Interviewer: The target is endoribonuclease YbeY from unclassified Chloroflexota, possibly one domain of it: MRLGIQVDERFKGGVRESWLQWVVECALSQSAVDRDVEMGIFITDDETVRKLNRDYRGVDEPTDVLSFALTEERSDGESPPFVMPPDGLVRLGEVVVSYPRAAEQAQEKGHIIETEIALLVAHGTLHLLGYDHDRPERERQMRAIEERVLSRVEARGPETGSSDGV

The starting nanobody, numbered sequentially along its chain, is: QVQLQESGGGLVQPGGSLRLSCAASGTDLGVIGMGWYRQAPGKERELVASIGVVFLTYYAESVEGRFTISRDNVKNTLYLQMNSLKPEDTAMYYCRDERSGSWGQGTQVTVSS

Modelled complex:
Amino acid sequence: MRLGIQVDERFKGGVRESWLQWVVECALSQSAVDRDVEMGIFITDDETVRKLNRDYRGVDEPTDVLSFALTEERSDGESPPFVMPPDGLVRLGEVVVSYPRAAEQAQEKGHIIETEIALLVAHGTLHLLGYDHDRPERERQMRAIEERVLSRVEARGPETGSSDGV
Amino acid sequence: QVQLQESGGGLVQPGGSLRLSCAASGTDLGVIGMGWYRQAPGKERELVASIGVVFLTYYAESVEGRFTISRDNVKNTLYLQMNSLKPEDTAMYYCRDERSGSWGQGTQVTVSS
């Protein structure tokens, strides 16, 4: 896996890159992905997310997470079938998270922010893999994977990165 | 219809620099992933660098630290800044719209003493 991570400077103290990598690996391990992949995570503010939502989806509203899939067909139906890149990495796309909205949701749910970001990143990753399309079986699979990721996040606890995982 | 037009190739000495451009029409570069690829004679086309929808960049090991991919969403143009060029960088360079799979016509880069 190749994971690109960008966090706006004002939020860098609130989430670790090693945590995000672990979350993505966890989500991929719970899914049916049999190929090596590349994707990106961008942690930013509501204004940036709103601009991306407007520019990409024509919806001028903020949201907690956006996914920009490279392998998904857009609304115009002109996208070609997926073509394997020469380096053998499947380029899934990018997940964009609003840190302030994640912080609000964490507070409302009684989570630490790292847990809420993990859920949003896992959700976005599954969207890049196509789990939320017009197929009800895929949606059920997505929810099942999300539940397993949450269970693993909670079992790991707030001492993420501790040398003793027992 | 996505249309891509590369420019900026040419002949350069080892250690020199070139900047490739890829002008796009029929798509908005700010909402798609793009890549630069190259094909040397007798070889398969290989990925050199890519840029995602928002921020994500990738570089092949052979060019990392020497090449920089960027884009200008106002001009709808993708760039590849190539520094410290070596003879092994000699190839036809193509831009690709990763969503549509469309290719440009290519621009020749030749690095020779």
């Amino acid at each position: 896996m190749r994971l690109g991570i960008q966090v706006d400077e004002r939020f860098k103290g609130g989430v670790r890159e090693s945590w995000l990598q672990w979350v993505v690996e966890c989500a991929l391990s719970q899914s049916a992905v049999d190929r090596d992949v590349e994707m990106g995570i961008f942690i930013t503010d509501d204004e940036t997310v709103r601009k991306l939502n407007r520019d990409y989806r024509g919806v001028d509203e903020p949201t907690d997470v956006l996914s920009f899939a490279l392998t998904e067909e857009r609304s115009d139906g002109e996208s070609p079938p997926f073509v394997m890149p020469p380096d053998g990495l499947v380029r899934l796309g990018e997940v964009v998270v609003s840190y302030p909205r994640a912080a609000e949701q964490a507070q409302e749910k009684g989570h630490i922010i790292e847990t809420e970001i993990a859920l949003l990143v896992a959700h976005g990753t599954l969207h890049l893999l196509g789990y939320d399309h017009d197929r009800p079986e895929r949606e059920r699979q997505m929810r099942a994977i999300e539940e397993r990721v949450l269970s693993r996040v909670e079992a790991r606890g707030p001492e993420t990165g501790s040398s003793d995982g027992v | 219809q996505v249309q891509l037009q590369e420019s900026g190739g040419g002949l350069v000495q080892p250690g020199g620099s070139l900047r490739l451009s890829c002008a796009a029409s029929g798509t908005d570069l700010g909402v798609i992933g793009m890549g630069w690829y190259r094909q040397a004679p007798g070889k398969e086309r290989e990925l050199v660098a890519s840029i995602g929808v928002v921020f994500l960049t990738y570089y092949a090991e052979s060019v990392e630290g020497r090449f920089t991919i960027s884009r200008d969403n106002v001009k709808n143009t993708l760039y590849l800044q190539m520094n410290s060029l070596k003879p092994e960088d000699t190839a036809m360079y193509y831009c690709r719209d990763e969503r549509s799979g469309s290719w440009g016509q290519g621009t020749q880069v030749t690095v020779s003493s």

Designer: Every structure and binding outcome here comes from computed models, and none is measured.

Interviewer: The first round is G52N+V53W, in CDR2. Is that positive, negative or null for affinity?

Designer: Negative, most likely. The binder's Val53 lies against target Phe68 and makes a backbone hydrogen bond to target Glu94, which Gly52 only grazes. The variant has no reliable pose. Crowding is plausible, though I can't blame either mutation alone.

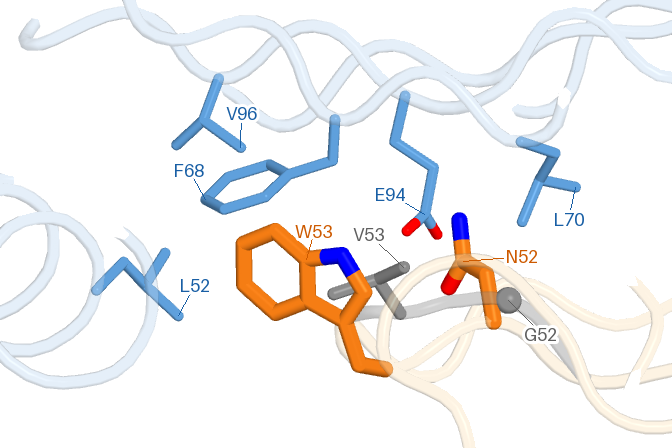
G52N+V53W overlaid on the earlier pose near target Phe68 and Glu94, with old side chains gray, new ones orange and target residues blue. Each close-up shows one of several predicted models, with close polar atoms joined by dashes; the text counts only contacts that most of the models share.

Interviewer: Where does I32T, in CDR1, land relative to the template, our best design so far?

Designer: Above it in the predictions, so it becomes the template. The binder's Ile32 has no consistent contact, and the smaller, polar threonine just brushes target Leu70. That hardly explains the gain.

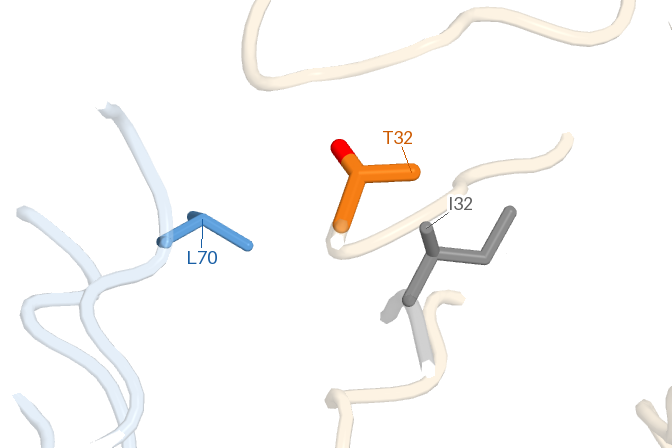
I32T beside target Leu70.

Interviewer: Does R99F+S100L, in CDR3, make the association less stable?

Designer: Yes, much less stable by prediction, with no convincing pose. The binder's Arg99 forms a salt bridge with target Glu72, while Ser100 skims target Pro80. Two hydrophobic side chains can't replace that charge pairing, which may be part of the cost.

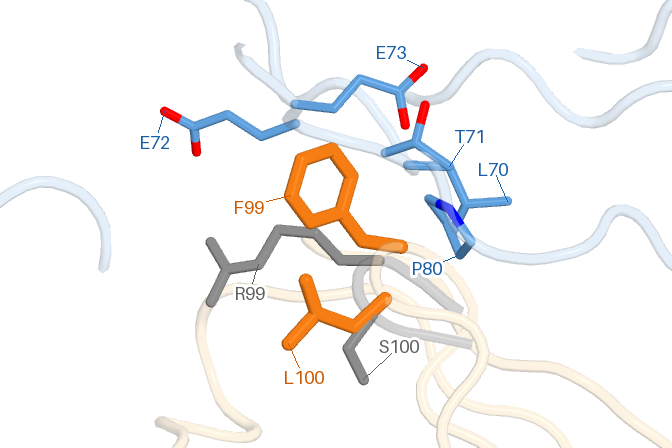
R99F+S100L overlaid on the earlier pose near target Glu72 and Pro80.

Interviewer: True or false: Y58S, in CDR2, binds less tightly than the template.

Designer: False; it's predicted to bind more tightly, and we keep it. The binder's Tyr58 rests against target Asp87 and Arg91, whereas serine hydrogen-bonds to target Glu38 and Arg91. A short hydroxyl seems to suit those charged neighbors better than a ring. Binder Leu47 also gains contact with Arg91, although binder Val53 loses a backbone hydrogen bond to target Tyr56.

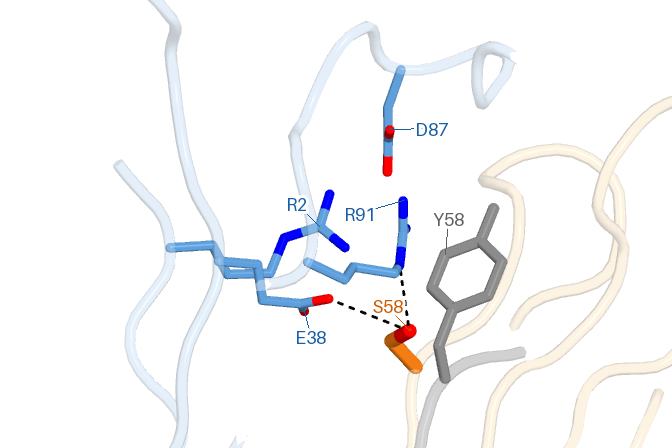
Y58S with target Glu38, Asp87 and Arg91.

Interviewer: Would V31I+G33A, in CDR1, hurt how the binder sticks?

Designer: Yes, it's predicted to hurt. The binder's Val31 touches Tyr56 on a target helix, and isoleucine reaches the adjacent Asp55 too. Binder position 33 only grazes target Leu70 either way. The contacts don't account for the drop.

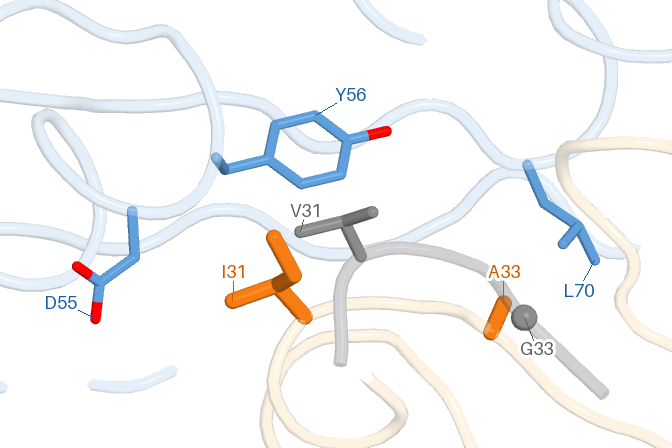
V31I+G33A near target Asp55, Tyr56 and Leu70.

Interviewer: How do you rate G33A alone?

Designer: Most likely negative. The added methyl turns a glancing touch on target Leu70 into real packing, yet the design doesn't benefit. Perhaps losing glycine's flexibility costs this version of the binder's loop more than the contact repays.

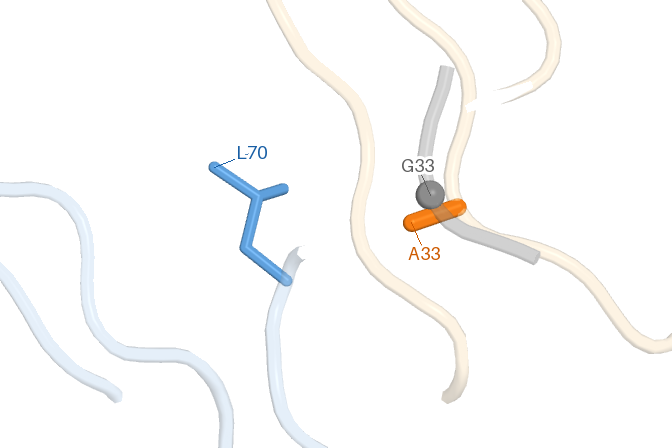
G33A beside target Leu70.

Interviewer: Where does V54Y, in CDR2, land?

Designer: Far below the template in the predictions, without a dependable pose. The binder's Val54 nestles among target Phe42, Leu52, Phe68 and Val96, with its backbone bonded to target Glu94. I infer that this hydrophobic pocket fits a compact side chain and can't take a ring.

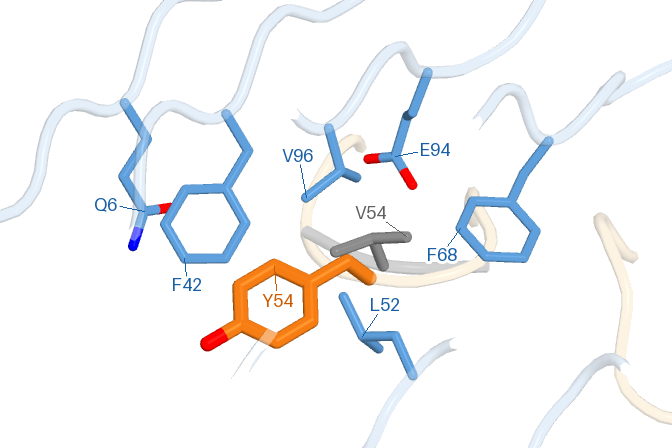
V54Y among target Phe42, Leu52, Phe68, Glu94 and Val96.

Interviewer: Does V31N+G33A make the association less stable?

Designer: No, the modelled association becomes far more stable, and this is the new template. Binder position 31 moves from target Tyr56 to Asp55, a reasonable neighbor for a polar amide, and binder Ala33 sits against target Leu70. The pose shifts, bringing framework Tyr37, Glu44 and Arg45 onto the target's loop residues Phe82, Val83 and Pro80, respectively. In exchange, binder Leu47, Val54 and Phe55 give up packing against target Arg91, Phe68 and Glu94, respectively.

Since G33A loses ground with valine or isoleucine at 31, asparagine makes the difference. Whether it needs the alanine is untested.

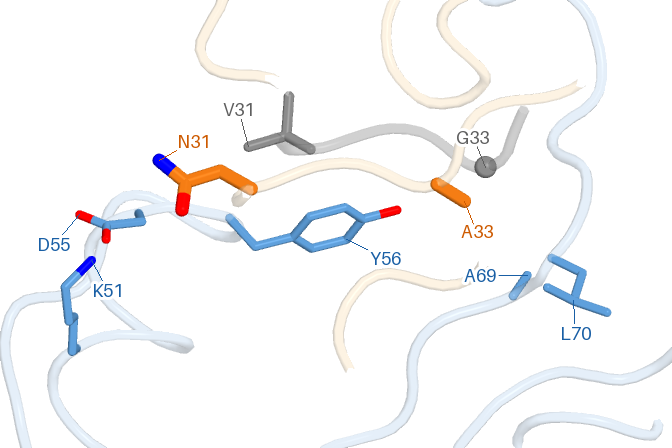
V31N+G33A near target Asp55, Tyr56 and Leu70.

Interviewer: True or false: S58V binds less tightly than the template.

Designer: True, as predicted binding goes. Valine has no hydroxyl, so the binder's hydrogen bonds from this position to target Glu38 and Arg91 give way to contact with target Arg2. The pose shifts, and binder Tyr37 trades target Phe82 for Pro86 and Arg91. Of the three residues tried at 58, the small polar one seems to fit best.

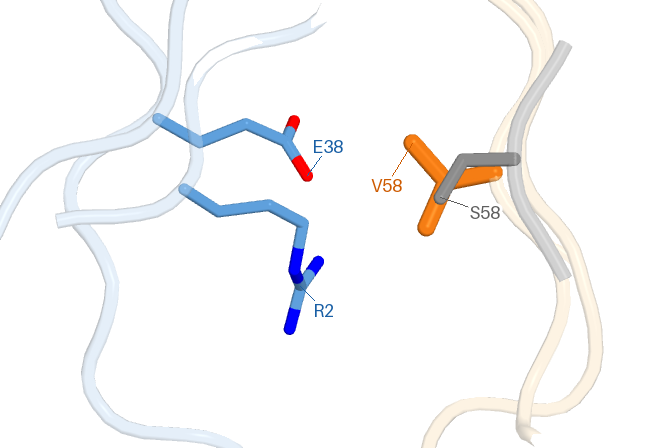
S58V near target Arg2 and Glu38, with the old binder laid onto the new pose.

Interviewer: Would F55L+R99L, spanning CDR2 and CDR3, hurt?

Designer: Yes, it's expected to hurt badly, and no trustworthy pose emerges. The binder's Phe55 spreads across the target's strands at Gly4, Ile5, Gln6, Gly40 and Ile41, where the glycines leave room for a flat ring. In this template, binder Arg99 hydrogen-bonds to the backbone of target Asp55 and Tyr56. Leucine offers neither the ring nor the hydrogen-bond donors, so either loss could matter.

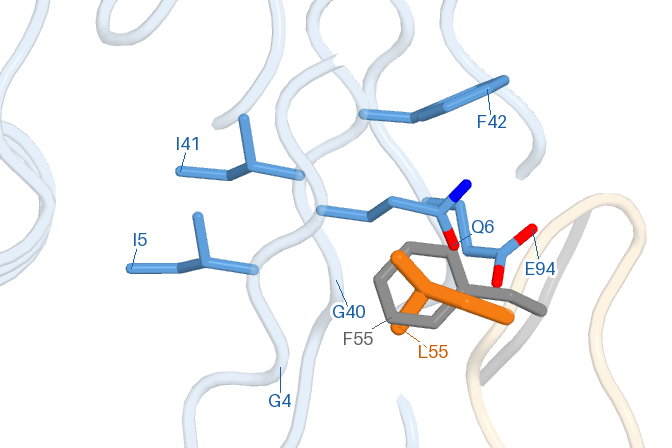
F55L, one mutation of the pair, near target Gly4, Gln6, Gly40 and Ile41.

Interviewer: Is A33V+L56H, in CDR1 and CDR2, positive, negative or null?

Designer: Strongly negative, most likely. Binder Val33 still meets target Leu70. Histidine at binder position 56 keeps leucine's contacts with target Met39, Gly40 and Glu94, but swaps Leu70 and Gly93 for Glu38. Binder Arg45 also leaves target Pro80, and binder Arg96 loses its hydrogen bond to the backbone of target Glu72. A polar ring may fit poorly here, but the valine could contribute too.

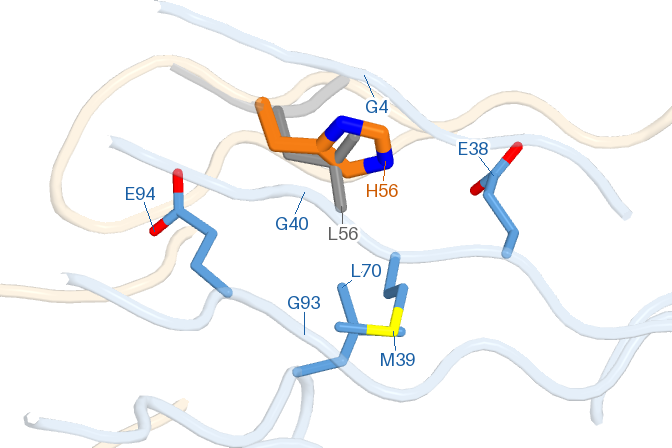
L56H, one mutation of the pair, with target Glu38, Met39, Gly40, Leu70 and Glu94.

Interviewer: Where does V54H+E98Y, in CDR2 and CDR3, land?

Designer: It's predicted to fall far below the template, with no credible pose. The binder's Val54 contacts target Phe42 and Glu94, and its Glu98 leans on target Thr71. Another ring at 54 faring poorly fits the idea of a tight pocket, though the change at 98 isn't separated out.

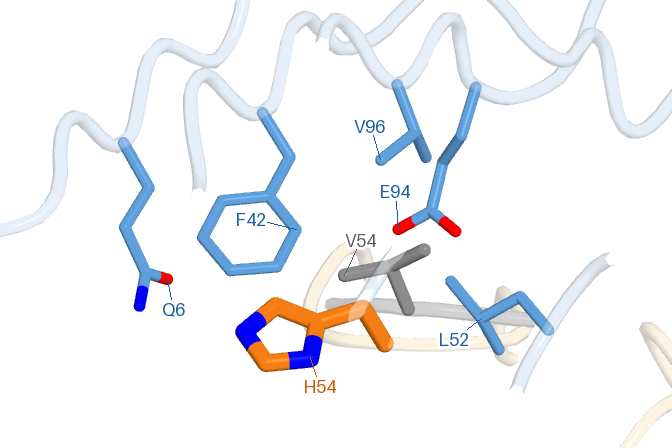
V54H, one mutation of the pair, near target Phe42, Leu52, Glu94 and Val96.

Interviewer: Does Y59W, in CDR2, make the association less stable?

Designer: Yes, far less stable in the model. Tryptophan keeps the backbone hydrogen bond that binder Tyr59 makes to target Arg91, so the local contact doesn't explain it. Farther off, binder Val54 gains target Phe68 and Val96, but framework Tyr37, Glu44 and Arg45 let go of the target's loop. The larger ring may disturb how the binder sits.

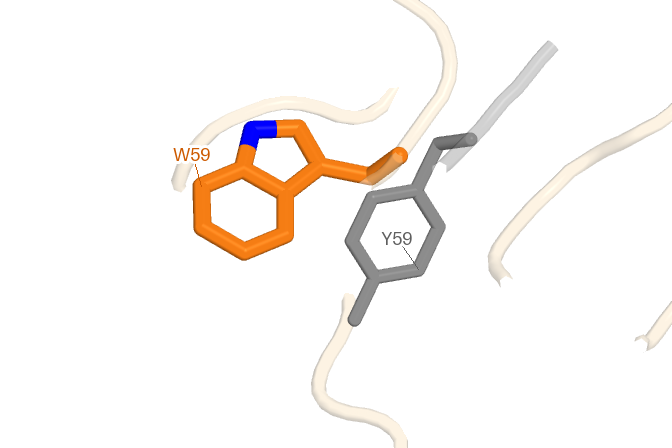
Y59W, with no target residue close enough to be drawn.

Interviewer: True or false: L56M binds less tightly than the template.

Designer: True, and by a wide predicted margin. Methionine keeps the backbone bond to target Glu94 and reaches target Gly4 and Glu38, but loses Leu70 and Gly93, as histidine does. Binder Arg45 comes off target Pro80, and binder Leu47 loses target Met84 and its backbone bond to Val83. Hydrophobicity alone seems insufficient, and leucine's branched shape probably matters.

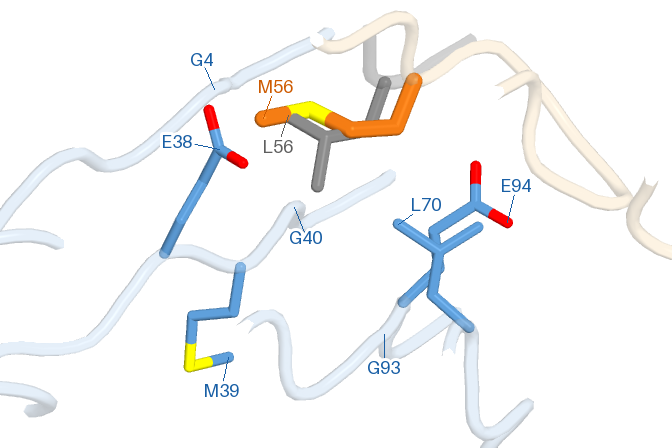
L56M with target Gly4, Glu38, Leu70, Gly93 and Glu94.

Interviewer: Would N31K+Y59F hurt?

Designer: Yes, the predicted harm is large. The binder's Asn31 sits against target Asp55, whereas lysine only brushes Asp55 and Tyr56, despite its complementary charge. Binder Phe59 lacks tyrosine's backbone bond to target Arg91. The pose shifts, and framework Tyr37, Glu44 and Arg45 again lose the target's loop. Either mutation could be responsible.

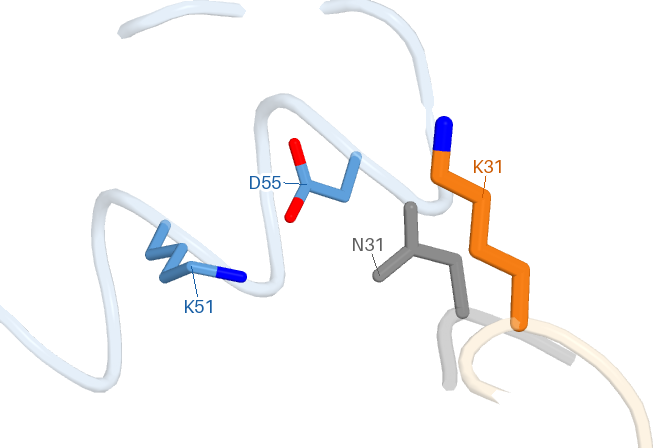
N31K, one mutation of the pair, near target Lys51 and Asp55.

Interviewer: Which design is best overall?

Designer: The one carrying V31N+I32T+G33A+Y58S. It's predicted to bind far better than the start, and its modelled interface is confident.

Its sequence is: QVQLQESGGGLVQPGGSLRLSCAASGTDLGNTAMGWYRQAPGKERELVASIGVVFLTSYAESVEGRFTISRDNVKNTLYLQMNSLKPEDTAMYYCRDERSGSWGQGTQVTVSS

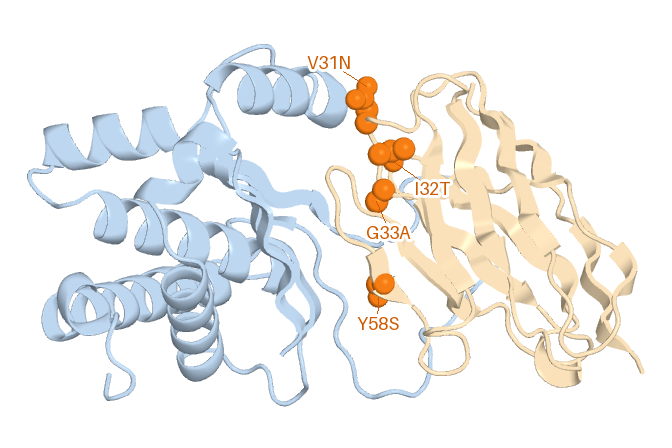
The whole final complex, with the target pale blue, the binder pale orange and side chains that differ from the start as orange spheres.

Interviewer: What does this target want from a binder?

Designer: The predictions favor a CDR2 whose residues 53 to 56 make backbone hydrogen bonds to target Glu94. That stretch seems to need compact Val54 against target Phe42 and branched Leu56 against target Leu70. Val53 and the flat ring of Phe55 look worth keeping, though each is changed only in a pair. Nearby, the models prefer a small hydroxyl at binder position 58, bonding to target Glu38 and Arg91, and tyrosine at 59.

In CDR1, they favor threonine at 32 and asparagine at 31, facing target Asp55, in company with Ala33. In CDR3, Arg99 supplies hydrogen bonds to the target's helix. The framework counts too, with Tyr37 and residues 44 to 47 holding the target's loop from Pro80 to Pro85.

The predictions argue against rings at binder position 54, methionine at 56, valine at 58, tryptophan at 59 and, less certainly, hydrophobic replacements for Arg99. Be wary of gaining a local contact while loosening the framework's hold on that loop, a trade that repeatedly accompanies weaker predicted binding.